The target is a DUF427 domain-containing protein.

Target sequence: MSVSSTPSIKRQPESVWDYPRPPTLVPTTAHLRVVHVSPDQSGQQLVIADTRNGLRVLETSHPPTYYFPPGDVQMCFLEDNPKTTFCEWKGHANYYDLIHPSSKDVSKAVAWTYKNPTPSNTALANHISFYAGGQLRCFVDDEEVVAQEGNFYGGWKTSEISGGEKGIKGGVGYDGMVIDQYSATSL

Starting minibinder: QPVFTPAQRARARAVAEQLALDPARLAEVRARLDAVEAAVREGVDEVAMSSDDAPIGIEIQGPGSIEENLEPVRREREILERGVRLARERQ

In silico complex, binder last:
Amino acid sequence: MSVSSTPSIKRQPESVWDYPRPPTLVPTTAHLRVVHVSPDQSGQQLVIADTRNGLRVLETSHPPTYYFPPGDVQMCFLEDNPKTTFCEWKGHANYYDLIHPSSKDVSKAVAWTYKNPTPSNTALANHISFYAGGQLRCFVDDEEVVAQEGNFYGGWKTSEISGGEKGIKGGVGYDGMVIDQYSATSL
Amino acid sequence: QPVFTPAQRARARAVAEQLALDPARLAEVRARLDAVEAAVREGVDEVAMSSDDAPIGIEIQGPGSIEENLEPVRREREILERGVRLARERQ
């Protein structure tokens, strides 16, 4: 039986429950791509981002998130969105809309960046990450990713990533209590 | 009204017990809670605190007033401080 890996890629199985605590930022040479696919009958494709010099965030219970150097992103198709979020580990994120250059179709808040990340994550500064799904098809080493469920986190699931018995955060059957405007009872 | 599972409650207690024995780590967790509270008061749209040291964790998504969004932060702090106090009283 032939090994299915390409010459540059062999991805070993990973469980999200083996990912480090605290979350860890690591470089990756994986071939990362984000492609916009038009909904019309043409199925036109527009490459939004393409890199082999990305960053990978590993966090327990989450599929990895991937970050592109801004030089490898078509930044001219991105427009600031007023959405902001806060992650205690990474800092404040700013969001972008994707504006298709021809049709002017808008994909709202599909990408984000940390312009001033926390001191432990300075390498993350100005890198761009994307939600997979909708009109954005995202790839790791030519494998199309499946978006992390739950619409809150932007993890990229690929075939080597598993959630084990506990599942992946945001998925069906995972504890959703934290997502619904957290309201803890006394312990 | 949200209800935590027995496993979640046991985990939160264990986290607080470990933090009661580690003043530096406890101070770090308290500082993270302060940063999350500040972000909520600034009106950011979503907030997460997903820390190995947090008893439950905080994820705020969707619309809500600042006061509504502060409730998870206050609850997390209450769980932490109660758990640490109880762990120290058992020593």

Every structure and effect described here rests on a computed prediction of the interface, not on measurement.

The first variant makes Ile56Val in a binder loop, where the isoleucine has no lasting target contact. Predicted binding is essentially unchanged, so the starting design remains the reference, the best design so far and the basis for the next variant. The binder shifts, and Val56 meets target Ile179 while binder Glu59 and Pro72 lose packing, perhaps an even trade.

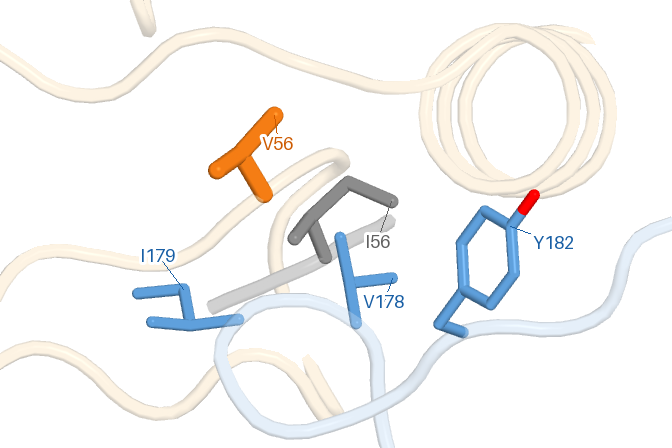
Ile56Val near target Val178, Ile179 and Tyr182, with the old side chain gray, the new one orange and target residues blue. Dashes in these pictures mark polar contacts in a single prediction; only those that persist from model to model count as bonds in the text.

Next come Phe4Tyr, Ala39Arg and Asp45Gly. Phe4 has no regular partner, Ala39 in helix 2 rests on target Phe86, and loop residue Asp45 touches target Lys83 and hydrogen-bonds to Thr84. The predicted loss is large, and the binder cannot be placed reliably. Arginine may crowd Phe86, or glycine may loosen the loop.

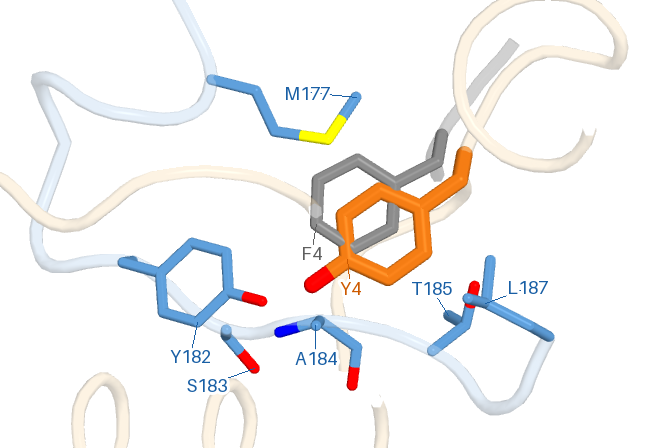
Phe4Tyr overlaid on the reference pose, near target Met177, Tyr182 and Leu187.

Ala12Ile, Glu46Lys and Asp52Asn change an unengaged helix 1 position and two acids, which form salt bridges to target Lys83 and Arg21 respectively. A predicted gain makes this variant the reference. In a shifted pose, Ile12 reaches target Met177, as do binder Gln8 and Ile56. Lys46 keeps its strand pairing and hydrogen-bonds to target Tyr131 and the Phe152 backbone, while Asn52 bonds to the backbone of target Thr60. Together these additions seem to outweigh the lost salt bridges and the like charge now beside Lys83.

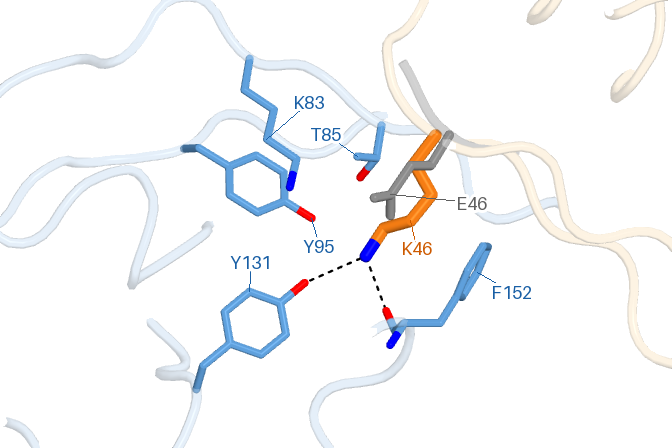
Glu46Lys among target Lys83, Thr85, Tyr131 and Phe152.

Gln8Ala and Val44Ala shorten side chains lying against target Met177 and the Thr84–Thr85 stretch. They come with Glu59Leu in strand 2, where the glutamate pairs with target Lys169, hydrogen-bonds to Tyr153 and lies against Phe152 and Val178. The result is a large predicted loss with no dependable pose. Leucine cannot replace the carboxylate's polar bonds, though reduced packing at the alanines could also matter.

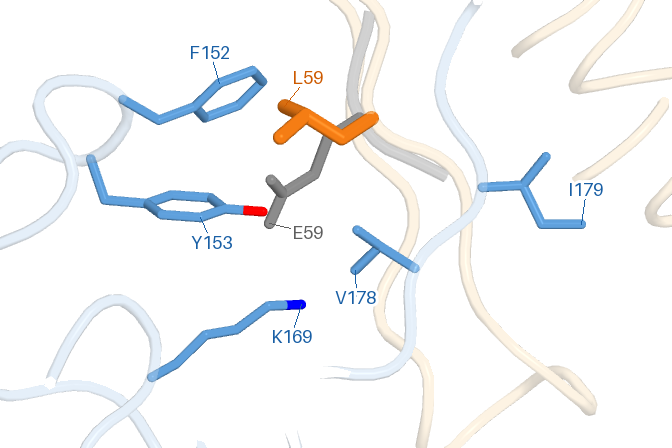
Glu59Leu overlaid on the reference pose, beside target Phe152, Tyr153 and Lys169.

Another variant combines Ala48Gly, Asn52Met and Glu71Asp. Ala48 in strand 1 pairs with the backbone of target Phe86 and touches Phe152, Asn52 contacts target Arg21 and Thr60, and Glu71 has no stable partner. This gives a large predicted loss and leaves the docking uncertain. Glycine may make the pairing strand too flexible, and methionine lacks asparagine's hydrogen-bonding amide.

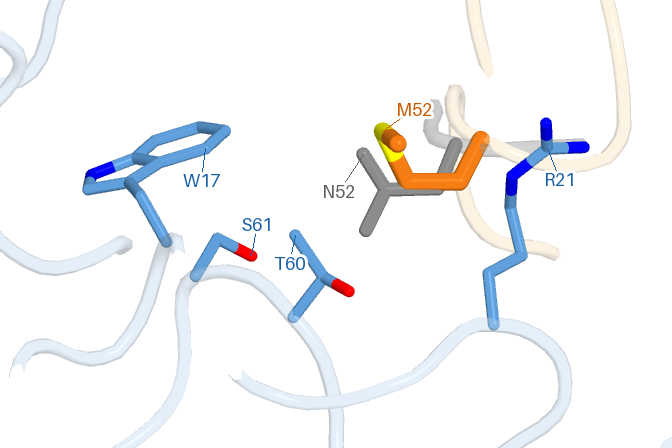
Asn52Met near target Trp17, Arg21 and Thr60.

Glu68Ile alone changes a helix 3 residue that only grazes target Gln181. A large predicted loss follows, with no clear binding mode. So slight a contact does not explain the result.

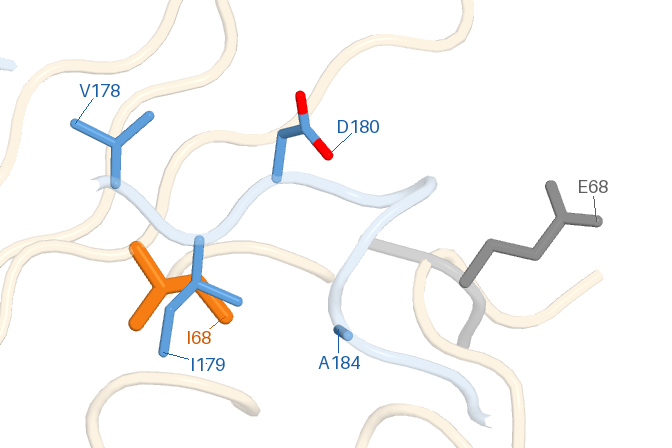
Glu68Ile overlaid on the reference pose, near target Ile179, Asp180 and Ala184.

Ala48Arg replaces the strand alanine beside target Phe86 and Phe152, while Ile56Val trims a side chain now lying along target Met177, Val178 and Ile179. The predicted gain is large, and both mutations enter the reference. Arg48 forms a salt bridge with the target's own Glu59, lies against Cys87, Phe152 and Tyr153, and bonds through its backbone to Phe86 and Glu88. Val56 simply keeps the old contacts, so arginine's reach and charge are the likelier explanation, despite nearby target Lys90, although that mutation is not tested alone.

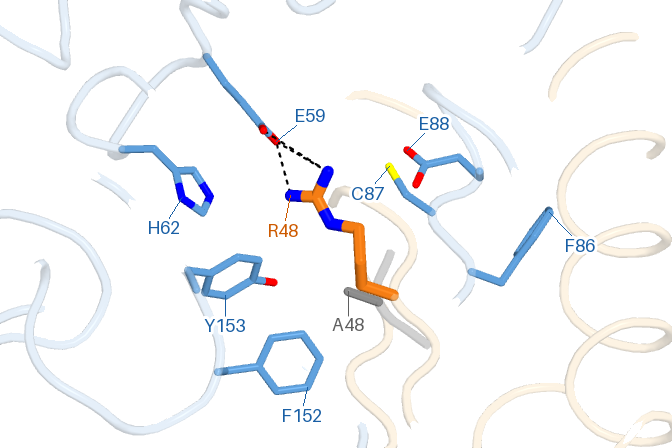
Ala48Arg among target Glu59, His62, Cys87, Phe152 and Tyr153.

Val36Thr alters a helix 2 contact with target Phe86. With it, Ile58Tyr and Ile60His replace strand 2 residues, the former brushing target Ile179 and the latter Phe152 and Gln181. The combination brings a large predicted loss. Thr36 still meets Phe86 and Tyr58 rests on Ile179, but His60 finds no partner, the pose moves and binder Val47 leaves Phe86. More polar side chains may disturb the binder's own packing between helix and sheet.

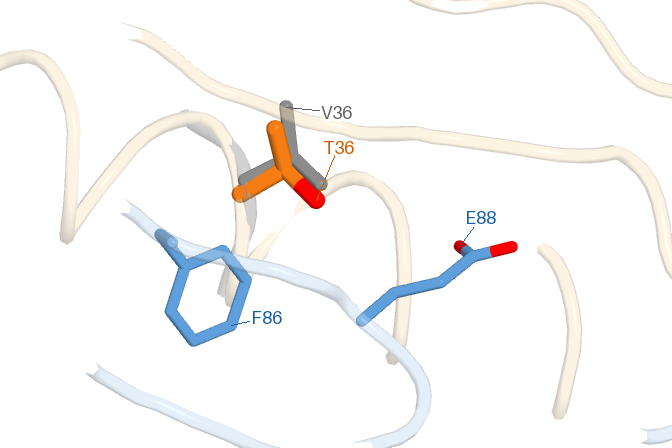
Val36Thr beside target Phe86 and Glu88.

Val47Ile, Arg48Glu and Asn52Asp change residues that engage target Phe86, Glu59 and Arg21 respectively. Here the prediction is a large loss. Ile47 and Asp52 stay against their partners, and Glu48 keeps its packing and hydrogen-bonds to target Tyr153, but the salt bridge is gone. Placing an acid near target Glu59 is a plausible cause.

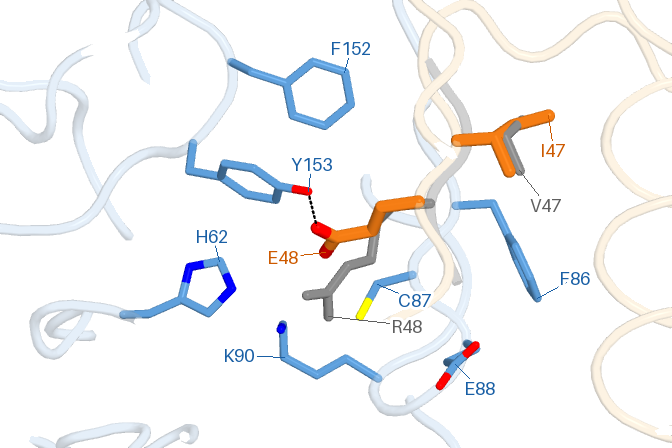
Arg48Glu and Val47Ile near target Phe86, Cys87, Phe152 and Tyr153.

Asp53Pro removes a loop charge close to the like-charged target Glu88, and Glu59Tyr replaces the binder's partner for target Lys169 and Tyr153. The variant shows a large predicted loss and no trustworthy placement. Any relief of repulsion may be outweighed by the missing salt bridge or by proline's restriction of the loop.

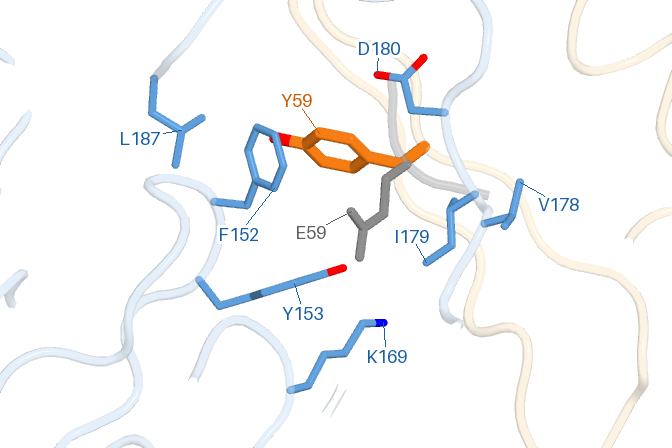
Glu59Tyr near target Phe152, Tyr153, Lys169 and Ile179.

Arg32Lys keeps the positive charge of a helix 2 residue lying against target Glu88. It yields a predicted gain and joins the reference. Lys32 touches the same glutamate, and binder Arg48 adds a hydrogen bond to target Tyr153. The smaller side chain may let the neighbouring strand settle, but the local contacts show no clear reason.

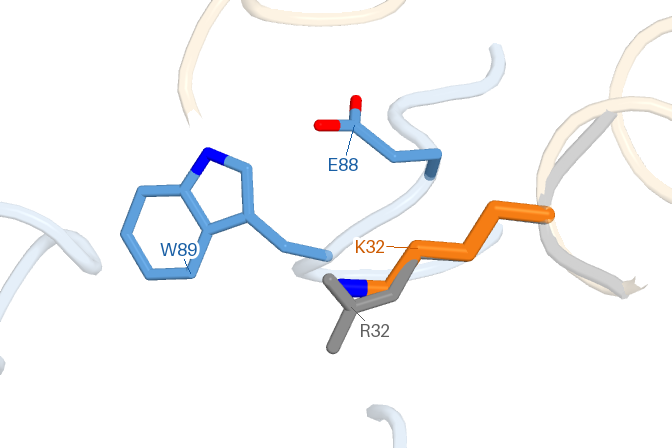
Arg32Lys beside target Glu88 and Trp89.

Gln8Leu, Val47Thr and Glu59Arg alter the binder's contacts with target Met177, Phe86 and Lys169 respectively. A large loss is predicted, and no convincing complex emerges. Arginine would face a lysine of like charge, and threonine would bring a hydroxyl into a nonpolar contact, so either could contribute.

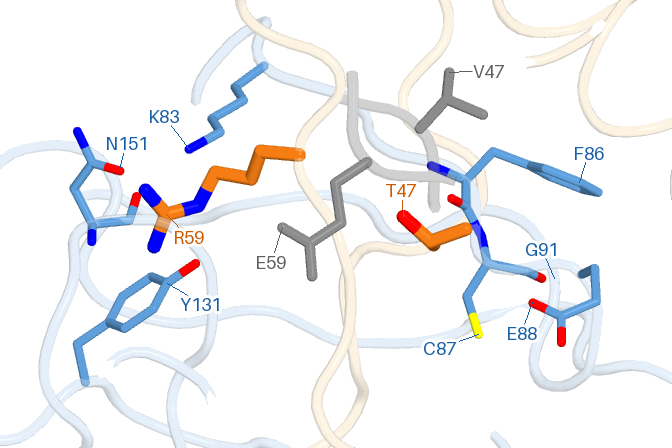
Glu59Arg and Val47Thr overlaid on the reference pose, with target Phe86, Glu88 and Asn151.

Glu59Tyr returns, opposite target Lys169 and Tyr153, now with Met49Arg and Asn69Asp. Met49 lies on target Glu88, and Asn69 skims target Gln181. The outcome is a large predicted loss with the pose unresolved. Removal of the carboxylate at binder position 59 is a recurring suspect, though always accompanied by other changes.

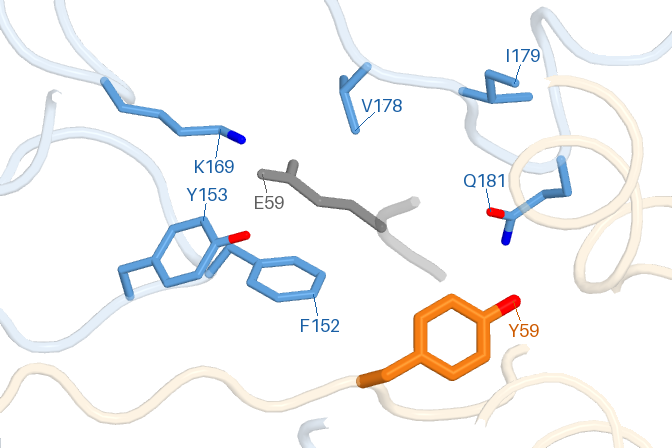
Glu59Tyr overlaid on the reference pose, near target Tyr153, Lys169 and Gln181.

Ala39Phe and Glu59Phe put aromatic rings in place of the alanine against target Phe86 and the glutamate paired with target Lys169. They produce a large predicted loss, without a credible docking. Phenylalanine cannot supply the glutamate's polar bonds, and position 39 may have as little room for a ring as for arginine.

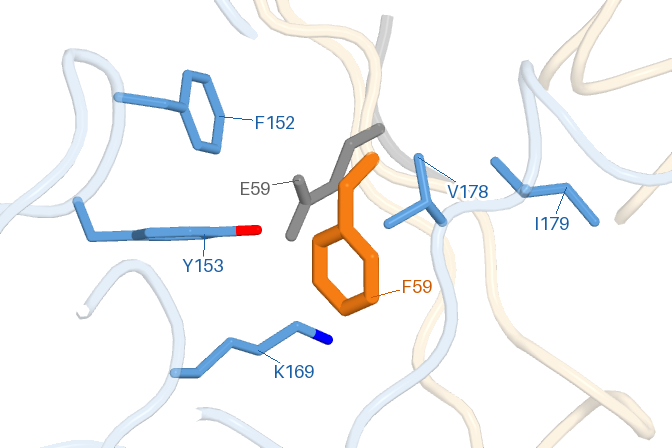
Glu59Phe among target Phe152, Tyr153 and Lys169.

Lys46Ser shortens the strand residue that reaches target Thr85, Tyr131 and Phe152, while Val56Phe enlarges the loop residue along target Met177 to Ile179. The predicted loss is large. Ser46 retains backbone pairing and contact with Phe152 but no longer reaches Thr85 or Tyr131. Phe56 gives up target Val178, and binder Phe4 and Ile12 move off Met177. Serine appears too short, and the ring may displace its neighbours.

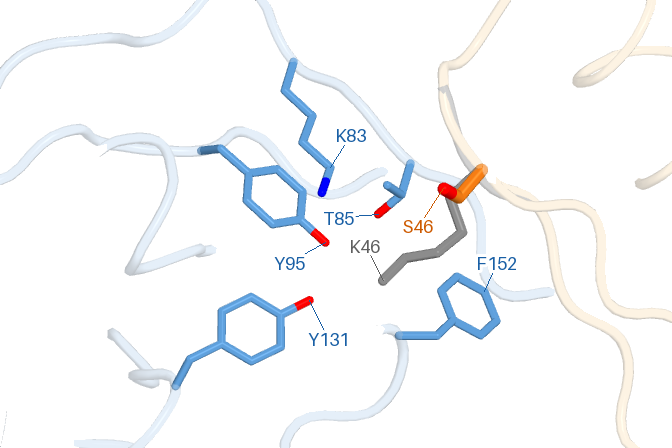
Lys46Ser near target Lys83, Thr85, Tyr131 and Phe152.

Asn52Phe, Gly57Leu and Arg75Met are made together. In the reference, Asn52 contacts target Arg21 and Pro23, Gly57 pairs with the backbone of target Ile179, and Arg75 in helix 3 covers target Ile179 and Leu187. The variant registers a large predicted loss. Phe52 and Met75 disengage, while Leu57 touches target Lys169 and loses the backbone bond. That bond may depend on a loop shape that glycine adopts more easily.

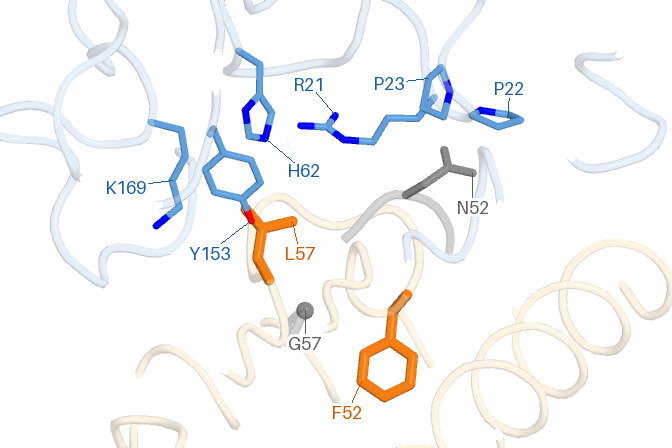
Gly57Leu and Asn52Phe near target Arg21, Pro23 and Lys169.

Asn52Asp, Val56Leu and Glu71Arg change residues touching target Arg21 and Pro23, the Met177 to Ile179 segment, and Thr185 respectively. A predicted loss leaves the reference in place. Asp52 gains a salt bridge to Arg21, but Leu56 makes only glancing contact, Arg71 has no lasting partner, and binder Phe4 and Ile12 leave Met177. The ion pair apparently does not repay the lost packing.

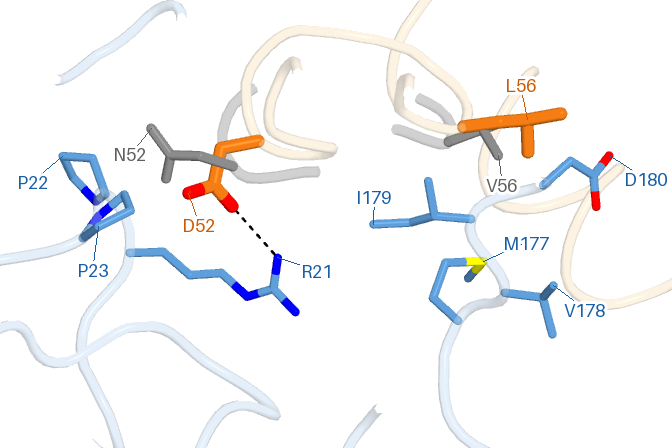
Asn52Asp and Val56Leu near target Arg21, Met177, Val178 and Ile179.

The best design overall carries Ala12Ile, Arg32Lys, Glu46Lys, Ala48Arg, Asp52Asn and Ile56Val, with a confidently modelled interface and a large predicted gain over the start.

Final sequence: QPVFTPAQRARIRAVAEQLALDPARLAEVRAKLDAVEAAVREGVDKVRMSSNDAPVGIEIQGPGSIEENLEPVRREREILERGVRLARERQ

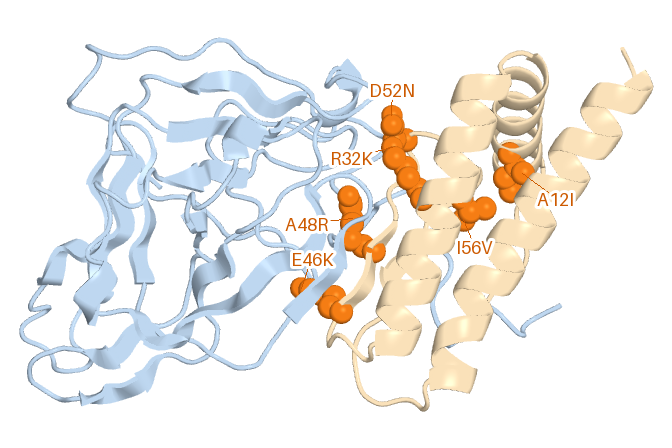
The final complex, with the target pale blue, the binder pale orange and side chains that differ from the start as orange spheres.

The predictions favor a binder that pairs its backbone with two target segments: binder residues 45 to 48 along Thr84 to Phe86, and binder Gly57 and Glu59 against Ile179. Around target Phe152 and Tyr153 they favor long, charged side chains that both pack and make polar bonds, with Lys46 reaching target Tyr131, Arg48 reaching target Glu59, and binder Glu59 reaching target Lys169. Target Phe86 suits the compact, nonpolar Val36, Ala39 and Val47 of the binder, while target Met177 suits hydrophobic cover from Phe4, Ile12 and Val56. Lysine is preferred to arginine at binder position 32, and the best design has a neutral amide at 52.

The predicted losses argue against replacing binder Glu59, putting an acid or glycine at 48, shortening 46, adding bulk at 39 or 57, or using leucine or phenylalanine at 56, although each of these warnings is inferred from combined mutations. Isoleucine at binder position 68 is disfavored on its own, for reasons the contacts do not reveal.